# Designing a minibinder against a bacterial S-adenosyl-L-methionine hydroxide adenosyltransferase

Target sequence: MAIITLTSDWGTSDYYLAAVKGTILSQLPDAVIIDISHHIKQFDIEAAAFTVRNSYKSFPPGTIHIVSVNTEESIEHPHIAIRSGDHFFIGTDNGIFSMILGDAIDEAAEIDIPQDSDFFTFSTRDRFVKAAVQLSKGVPVASLGEPREKITHKLLFEPVTGTDHLKGMVMHIDAYENAITNIPYKLFKEIRKQRPFEIYFAGYRLQKIQTGYMDVGVADLLAIFGTHGMLEIAMNQGKAASLCGLERNTPVSIRFL

Starting binder: MLRIKPDVTDKDLEFFAEQFEKAYNRFKEALASGAPEEEVLDTVKYIIFVLSFFFEFDLEEEQ

Every structure and outcome here is a computer prediction of how the two proteins meet, not a laboratory measurement.

Round 1. What happens when K45R puts arginine in place of lysine in the binder's second helix? Result: the variant scores level with the starting design. Neither settles into a reliable position on the target, so there are no contacts to compare. The starting design remains the current lead.

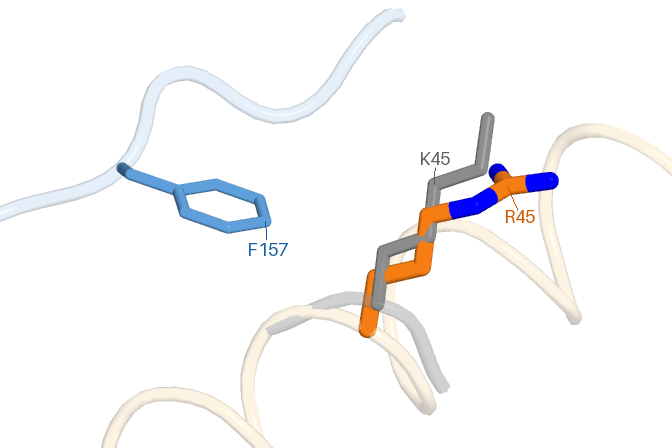
K45R near target F157, with the old side chain in gray, the new one in orange and target residues in blue. Each close-up shows one of several predicted models, with close polar atoms joined by dashes; the description keeps to bonds found in a majority of the models.

Round 2. What does F15L, a change from an aromatic ring to a branched chain in the first helix, do? Result: it is predicted to bind more tightly. The binder now has a credible placement, with L15 resting against target G162 and T163. The smaller leucine may fit this loop more easily, though without a trustworthy earlier placement that is only an inference. F15L is carried forward.

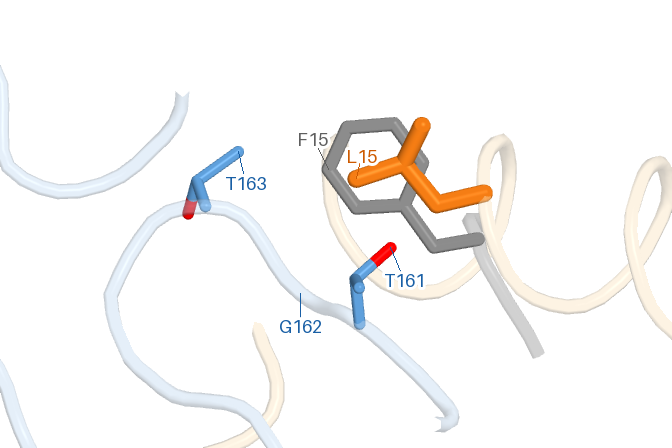
F15L beside target T161, G162 and T163.

Round 3. How does K45R fare in the design that carries L15? Result: it is predicted to be tolerated, with no real gain. Lysine only grazes target F157, whereas arginine lies against it. The flat guanidinium group is a natural partner for an aromatic ring, but the closer contact seems to add little, and the current lead keeps K45.

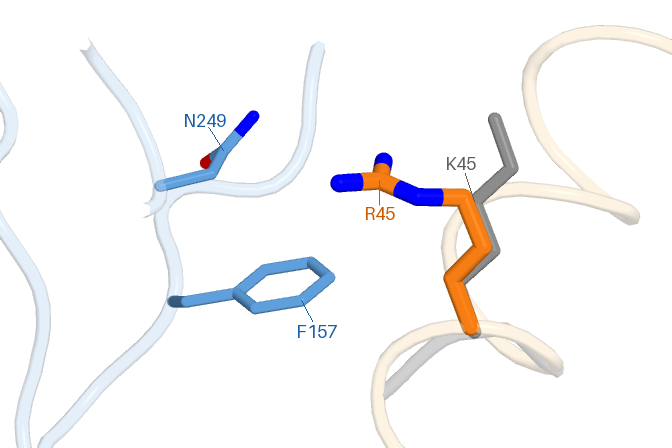
K45R with target F157 and N249.

Round 4. What comes of Y46L, which exchanges a tyrosine in the second helix for leucine? Result: it scores far below the current lead. Y46 nestles against target L155, F157 and E158 and forms a hydrogen bond to the backbone of E158. Leucine has neither the broad ring nor the hydroxyl, and the binder loses its defined placement. Both features may matter, since this replacement cannot separate them. Y46 stays.

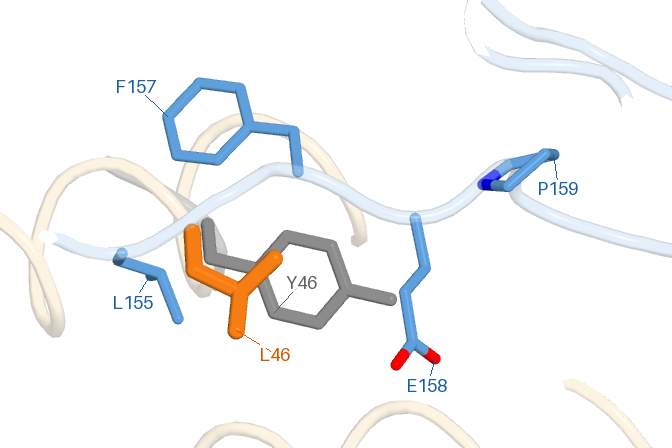
Y46L among target L155, F157, E158 and P159.

Round 5. What is the effect of T43F, a large ring in place of a small polar side chain in the same helix? Result: it is predicted to be severely damaging. T43 just brushes target L155, and with phenylalanine no reliable complex emerges. The ring may crowd the interface or disturb the binder's own helices, but the light original contact does not reveal the cause. T43 is retained.

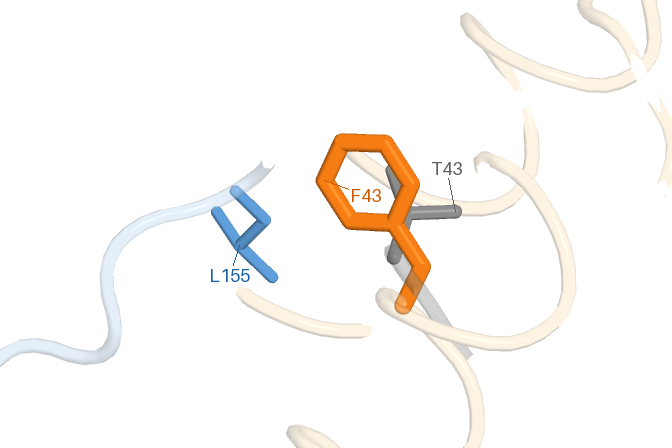
T43F next to target L155.

Round 6. How does L15M, with its unbranched and more flexible side chain, compare? Result: it scores about the same as the current lead. Leucine sits against target G162 and T163, while methionine shifts to T161 and G162. This loop appears to accept either nonpolar, nonaromatic side chain, and L15 stays.

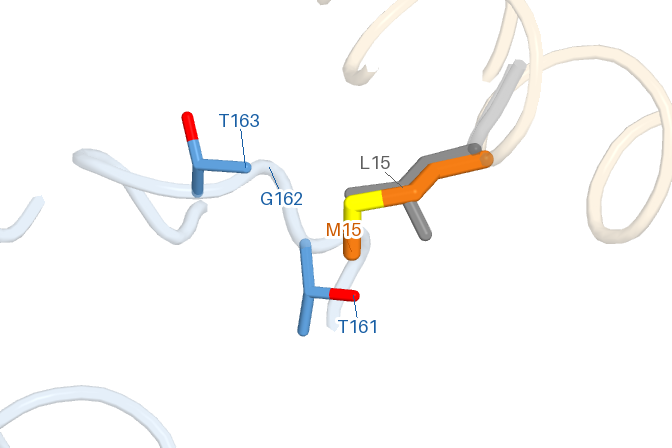
L15M alongside target T161, G162 and T163.

Round 7. What follows from D12E, which lengthens an acidic side chain in the first helix by one carbon? Result: it is predicted to bind more weakly. D12 makes hydrogen bonds to both the backbone and the side chain of target T163, and with glutamate the binder's placement becomes uncertain. The charge is unchanged, so this design probably depends on aspartate's shorter reach to make those bonds. D12 is kept.

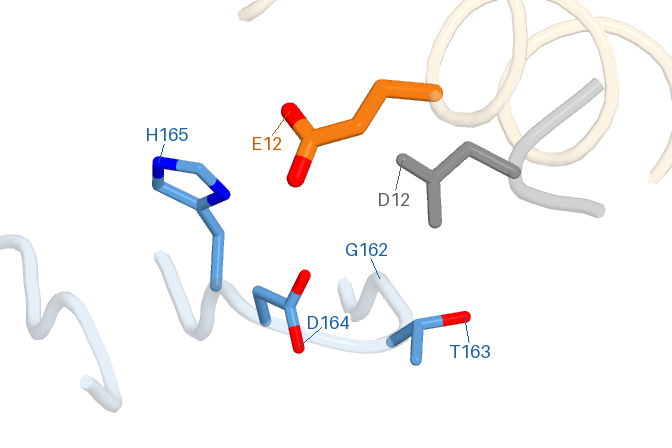
D12E near target G162, T163, D164 and H165.

Round 8. Where does K45F, trading a positive charge for an aromatic ring, leave the design? Result: predicted binding is essentially unchanged. Where lysine skims target F157, phenylalanine presses against F157, M169 and N249, and binder S52 gains a hydrogen bond to target K167. However, binder E39 loses its contact with target H153, and binder F49 with target F157. The gains and losses may cancel, and the replacement is not adopted.

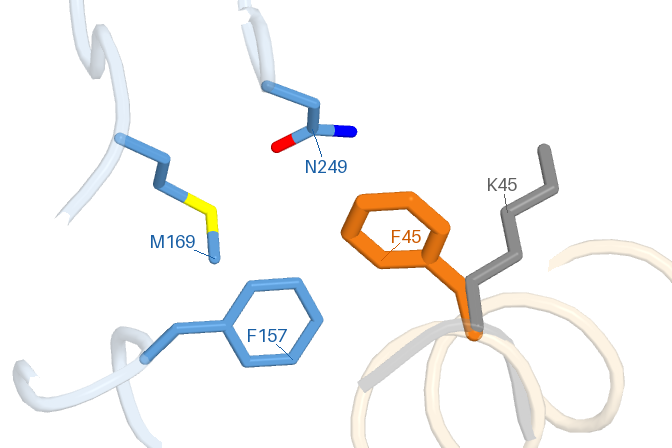
K45F with target F157, M169 and N249, the old binder laid onto the new pose.

Round 9. What happens when E38L makes an acidic position early in the second helix nonpolar? Result: the variant scores below the current lead. E38 forms a salt bridge with target K154, which leucine cannot do, and the complex is no longer well defined. This charge pair likely helps hold that end of the helix in place, so E38 remains.

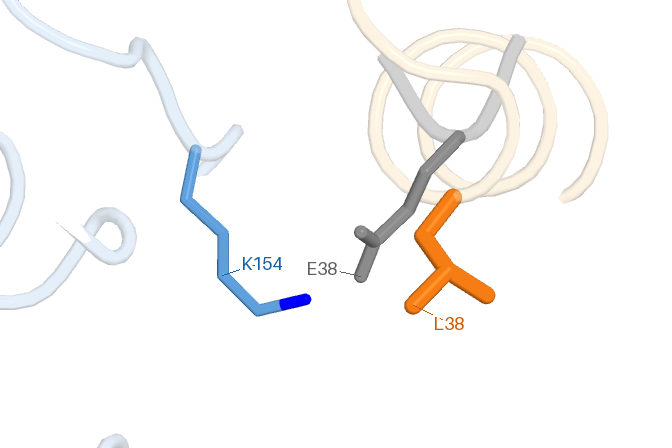
E38L beside target K154.

Round 10. What does D7Q, in the loop before the first helix, bring? Result: it is predicted to be neutral. Aspartate makes only glancing contact with target H165, while the longer, uncharged glutamine rests against it. Binder S33 also comes into contact with target K150. These additions appear to count for little, and the current lead is unchanged.

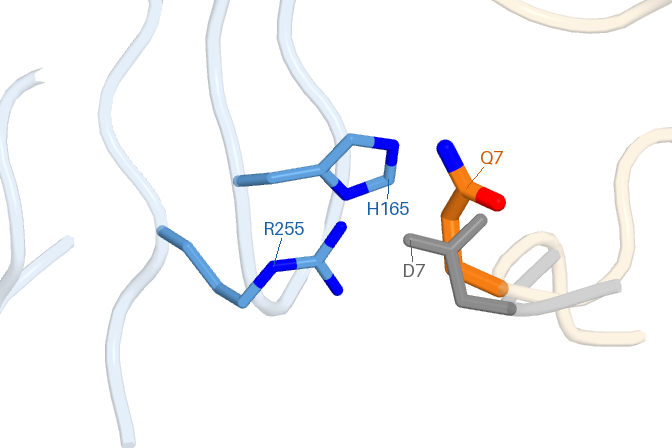
D7Q with target H165 and R255.

Round 11. How does the design respond when S52D adds a negative charge to the second helix? Result: the replacement is predicted to be advantageous. Serine hardly reaches target K167, but aspartate forms a salt bridge with it. Pairing an acid with this lysine is the likely source of the gain. The current lead becomes F15L/S52D.

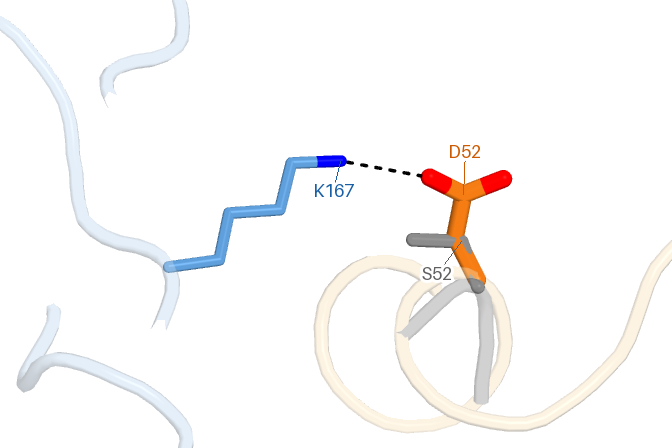
S52D next to target K167.

Round 12. What about D58Y, an aromatic side chain in place of an acid late in the second helix? Result: it is predicted to bind much more tightly. D58 has no consistent contact with the target, and Y58 only lightly meets G162 and H165, too little to explain the gain by itself. The larger changes lie elsewhere. Binder Q19 gains a hydrogen bond to target T161, and binder E56 gains a salt bridge with target K167 and a hydrogen bond to S253. Meanwhile, binder D12 gives up its bond to the backbone of target T163, binder L15 leaves target G162, and binder F49 leaves target F157. The benefit plausibly comes from the binder settling into a slightly different position. The current lead is now F15L/S52D/D58Y.

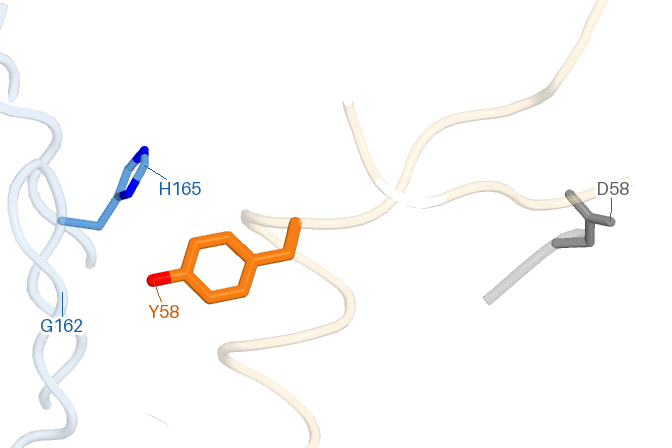
D58Y with target G162 and H165, the old binder laid onto the new pose.

Round 13. What does D12E do in this new background? Result: it is predicted to be tolerated, scoring about level with the current lead. The hydrogen bond from D12 to target T163 gives way to simple packing, and E12 approaches the like charge of target D164. Yet the penalty of round 7 does not recur, perhaps because the backbone bond is already gone and Q19 and E56 now help hold the binder. With nothing gained, D12 stays.

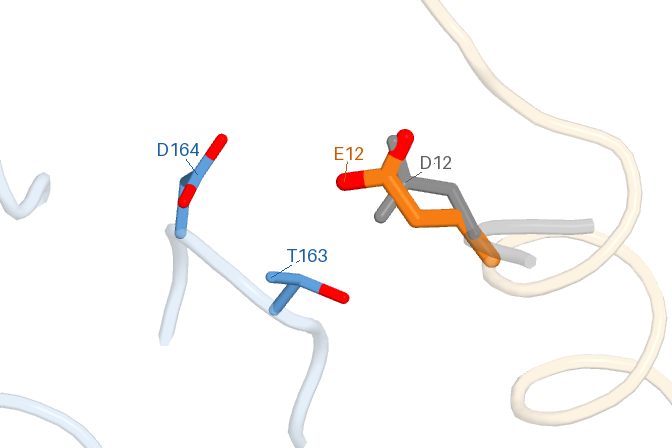
D12E near target T163 and D164.

Round 14. How does F49M fare, keeping a position in the second helix nonpolar but removing its ring? Result: it is predicted to bind more weakly. F49 covers target V160, K167, G168 and M169, and methionine keeps these contacts except for K167. Binder L15 and Q19 gain packing against target G162 and T161, respectively, but binder Y46 loses its hydrogen bond to the backbone of target E158. The rigid ring may both fill this patch and help position Y46. F49 is retained.

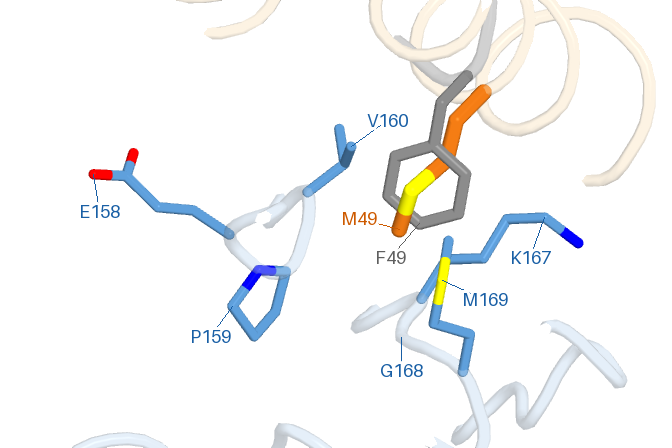
F49M among target E158, P159, V160, K167, G168 and M169.

Round 15. And what of F49S, a small polar side chain at the same position? Result: it scores below the current lead. In place of phenylalanine's broad packing, serine makes only faint contact with target F157, V160 and M169. The hydrogen bond from binder Y46 to the backbone of target E158 again disappears. Together with round 14, this suggests that the site favors the ring's size and shape, beyond nonpolar character alone. F49 stays.

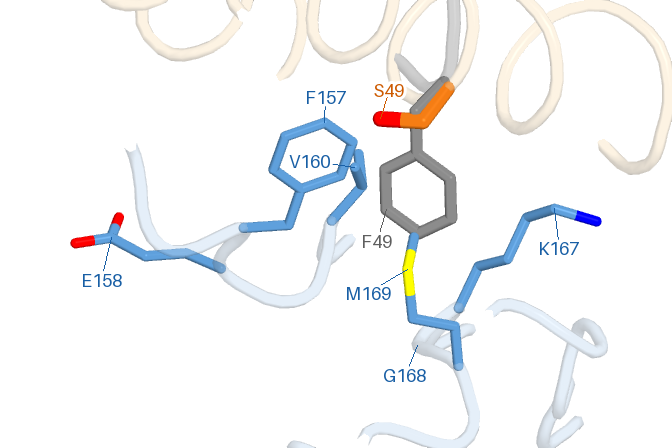
F49S with target F157, E158, V160, K167, G168 and M169.

Round 16. What happens when F53K places a positive charge one turn further along the helix? Result: it is predicted to be severely damaging. F53 lies against target V160, T161, H165 and K167, and the lysine variant finds no dependable placement. The replacement removes a large nonpolar surface and would probably put a partly buried charge near target K167, either of which could explain the loss. F53 is kept.

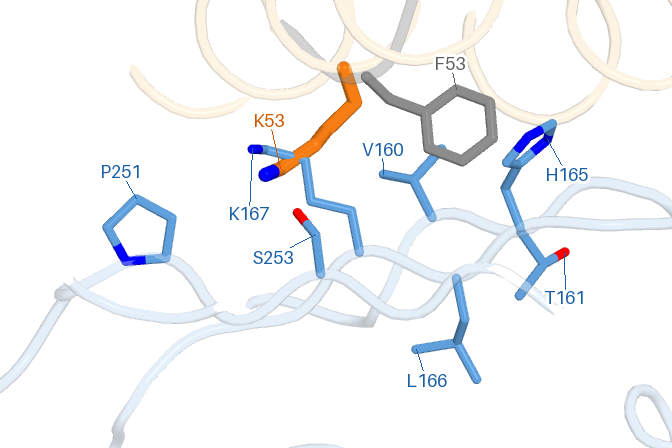
F53K with target V160, T161, H165, L166, K167, P251 and S253, the variant laid onto the earlier design's pose.

The best design overall is F15L/S52D/D58Y, which scores far above the start and has a confidently predicted interface.

Final binder: MLRIKPDVTDKDLELFAEQFEKAYNRFKEALASGAPEEEVLDTVKYIIFVLDFFFEFYLEEEQ

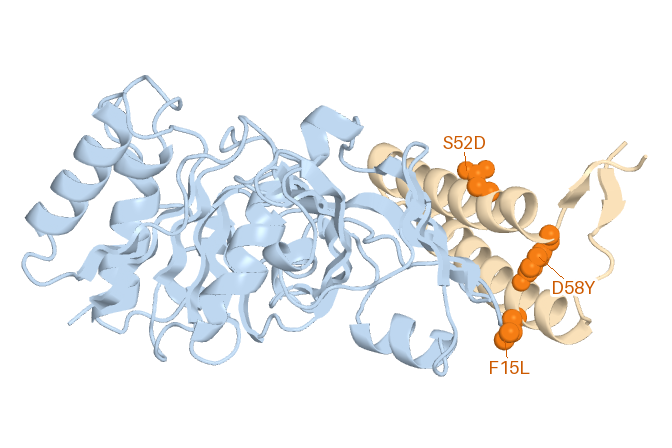
The final complex, with the target in pale blue, the binder in pale orange and the side chains that differ from the start as orange spheres.

What, then, does this target want from a binder? The predictions favor a row of aromatic side chains along the second helix. Y46 lies on target L155, F157 and E158 and bonds to the backbone there, while F49 and F53 cover target V160 and the strand around K167. Binder V50 and F57 extend this surface, though neither is tested by replacement.

Around that core, the predictions favor acids facing the target's lysines: binder E38 and D42 at K154, and E56 at K167. Aspartate at binder position 52 helps when introduced, although its salt bridge is not among the final contacts. From the first helix, K22 and R26 pair with target E158, and Q19 and D12 form hydrogen bonds to target T161 and T163. Leucine or methionine suits binder position 15, and tyrosine at 58 seems to help indirectly. Positions 7 and 45 accept the replacements tried, but their extra contacts bring no predicted gain.

The predictions argue against removing the rings at binder positions 46, 49 and 53, placing a bulky ring at 43, or giving up the acid at 38. Lengthening D12 is best avoided where it bonds to the target's backbone.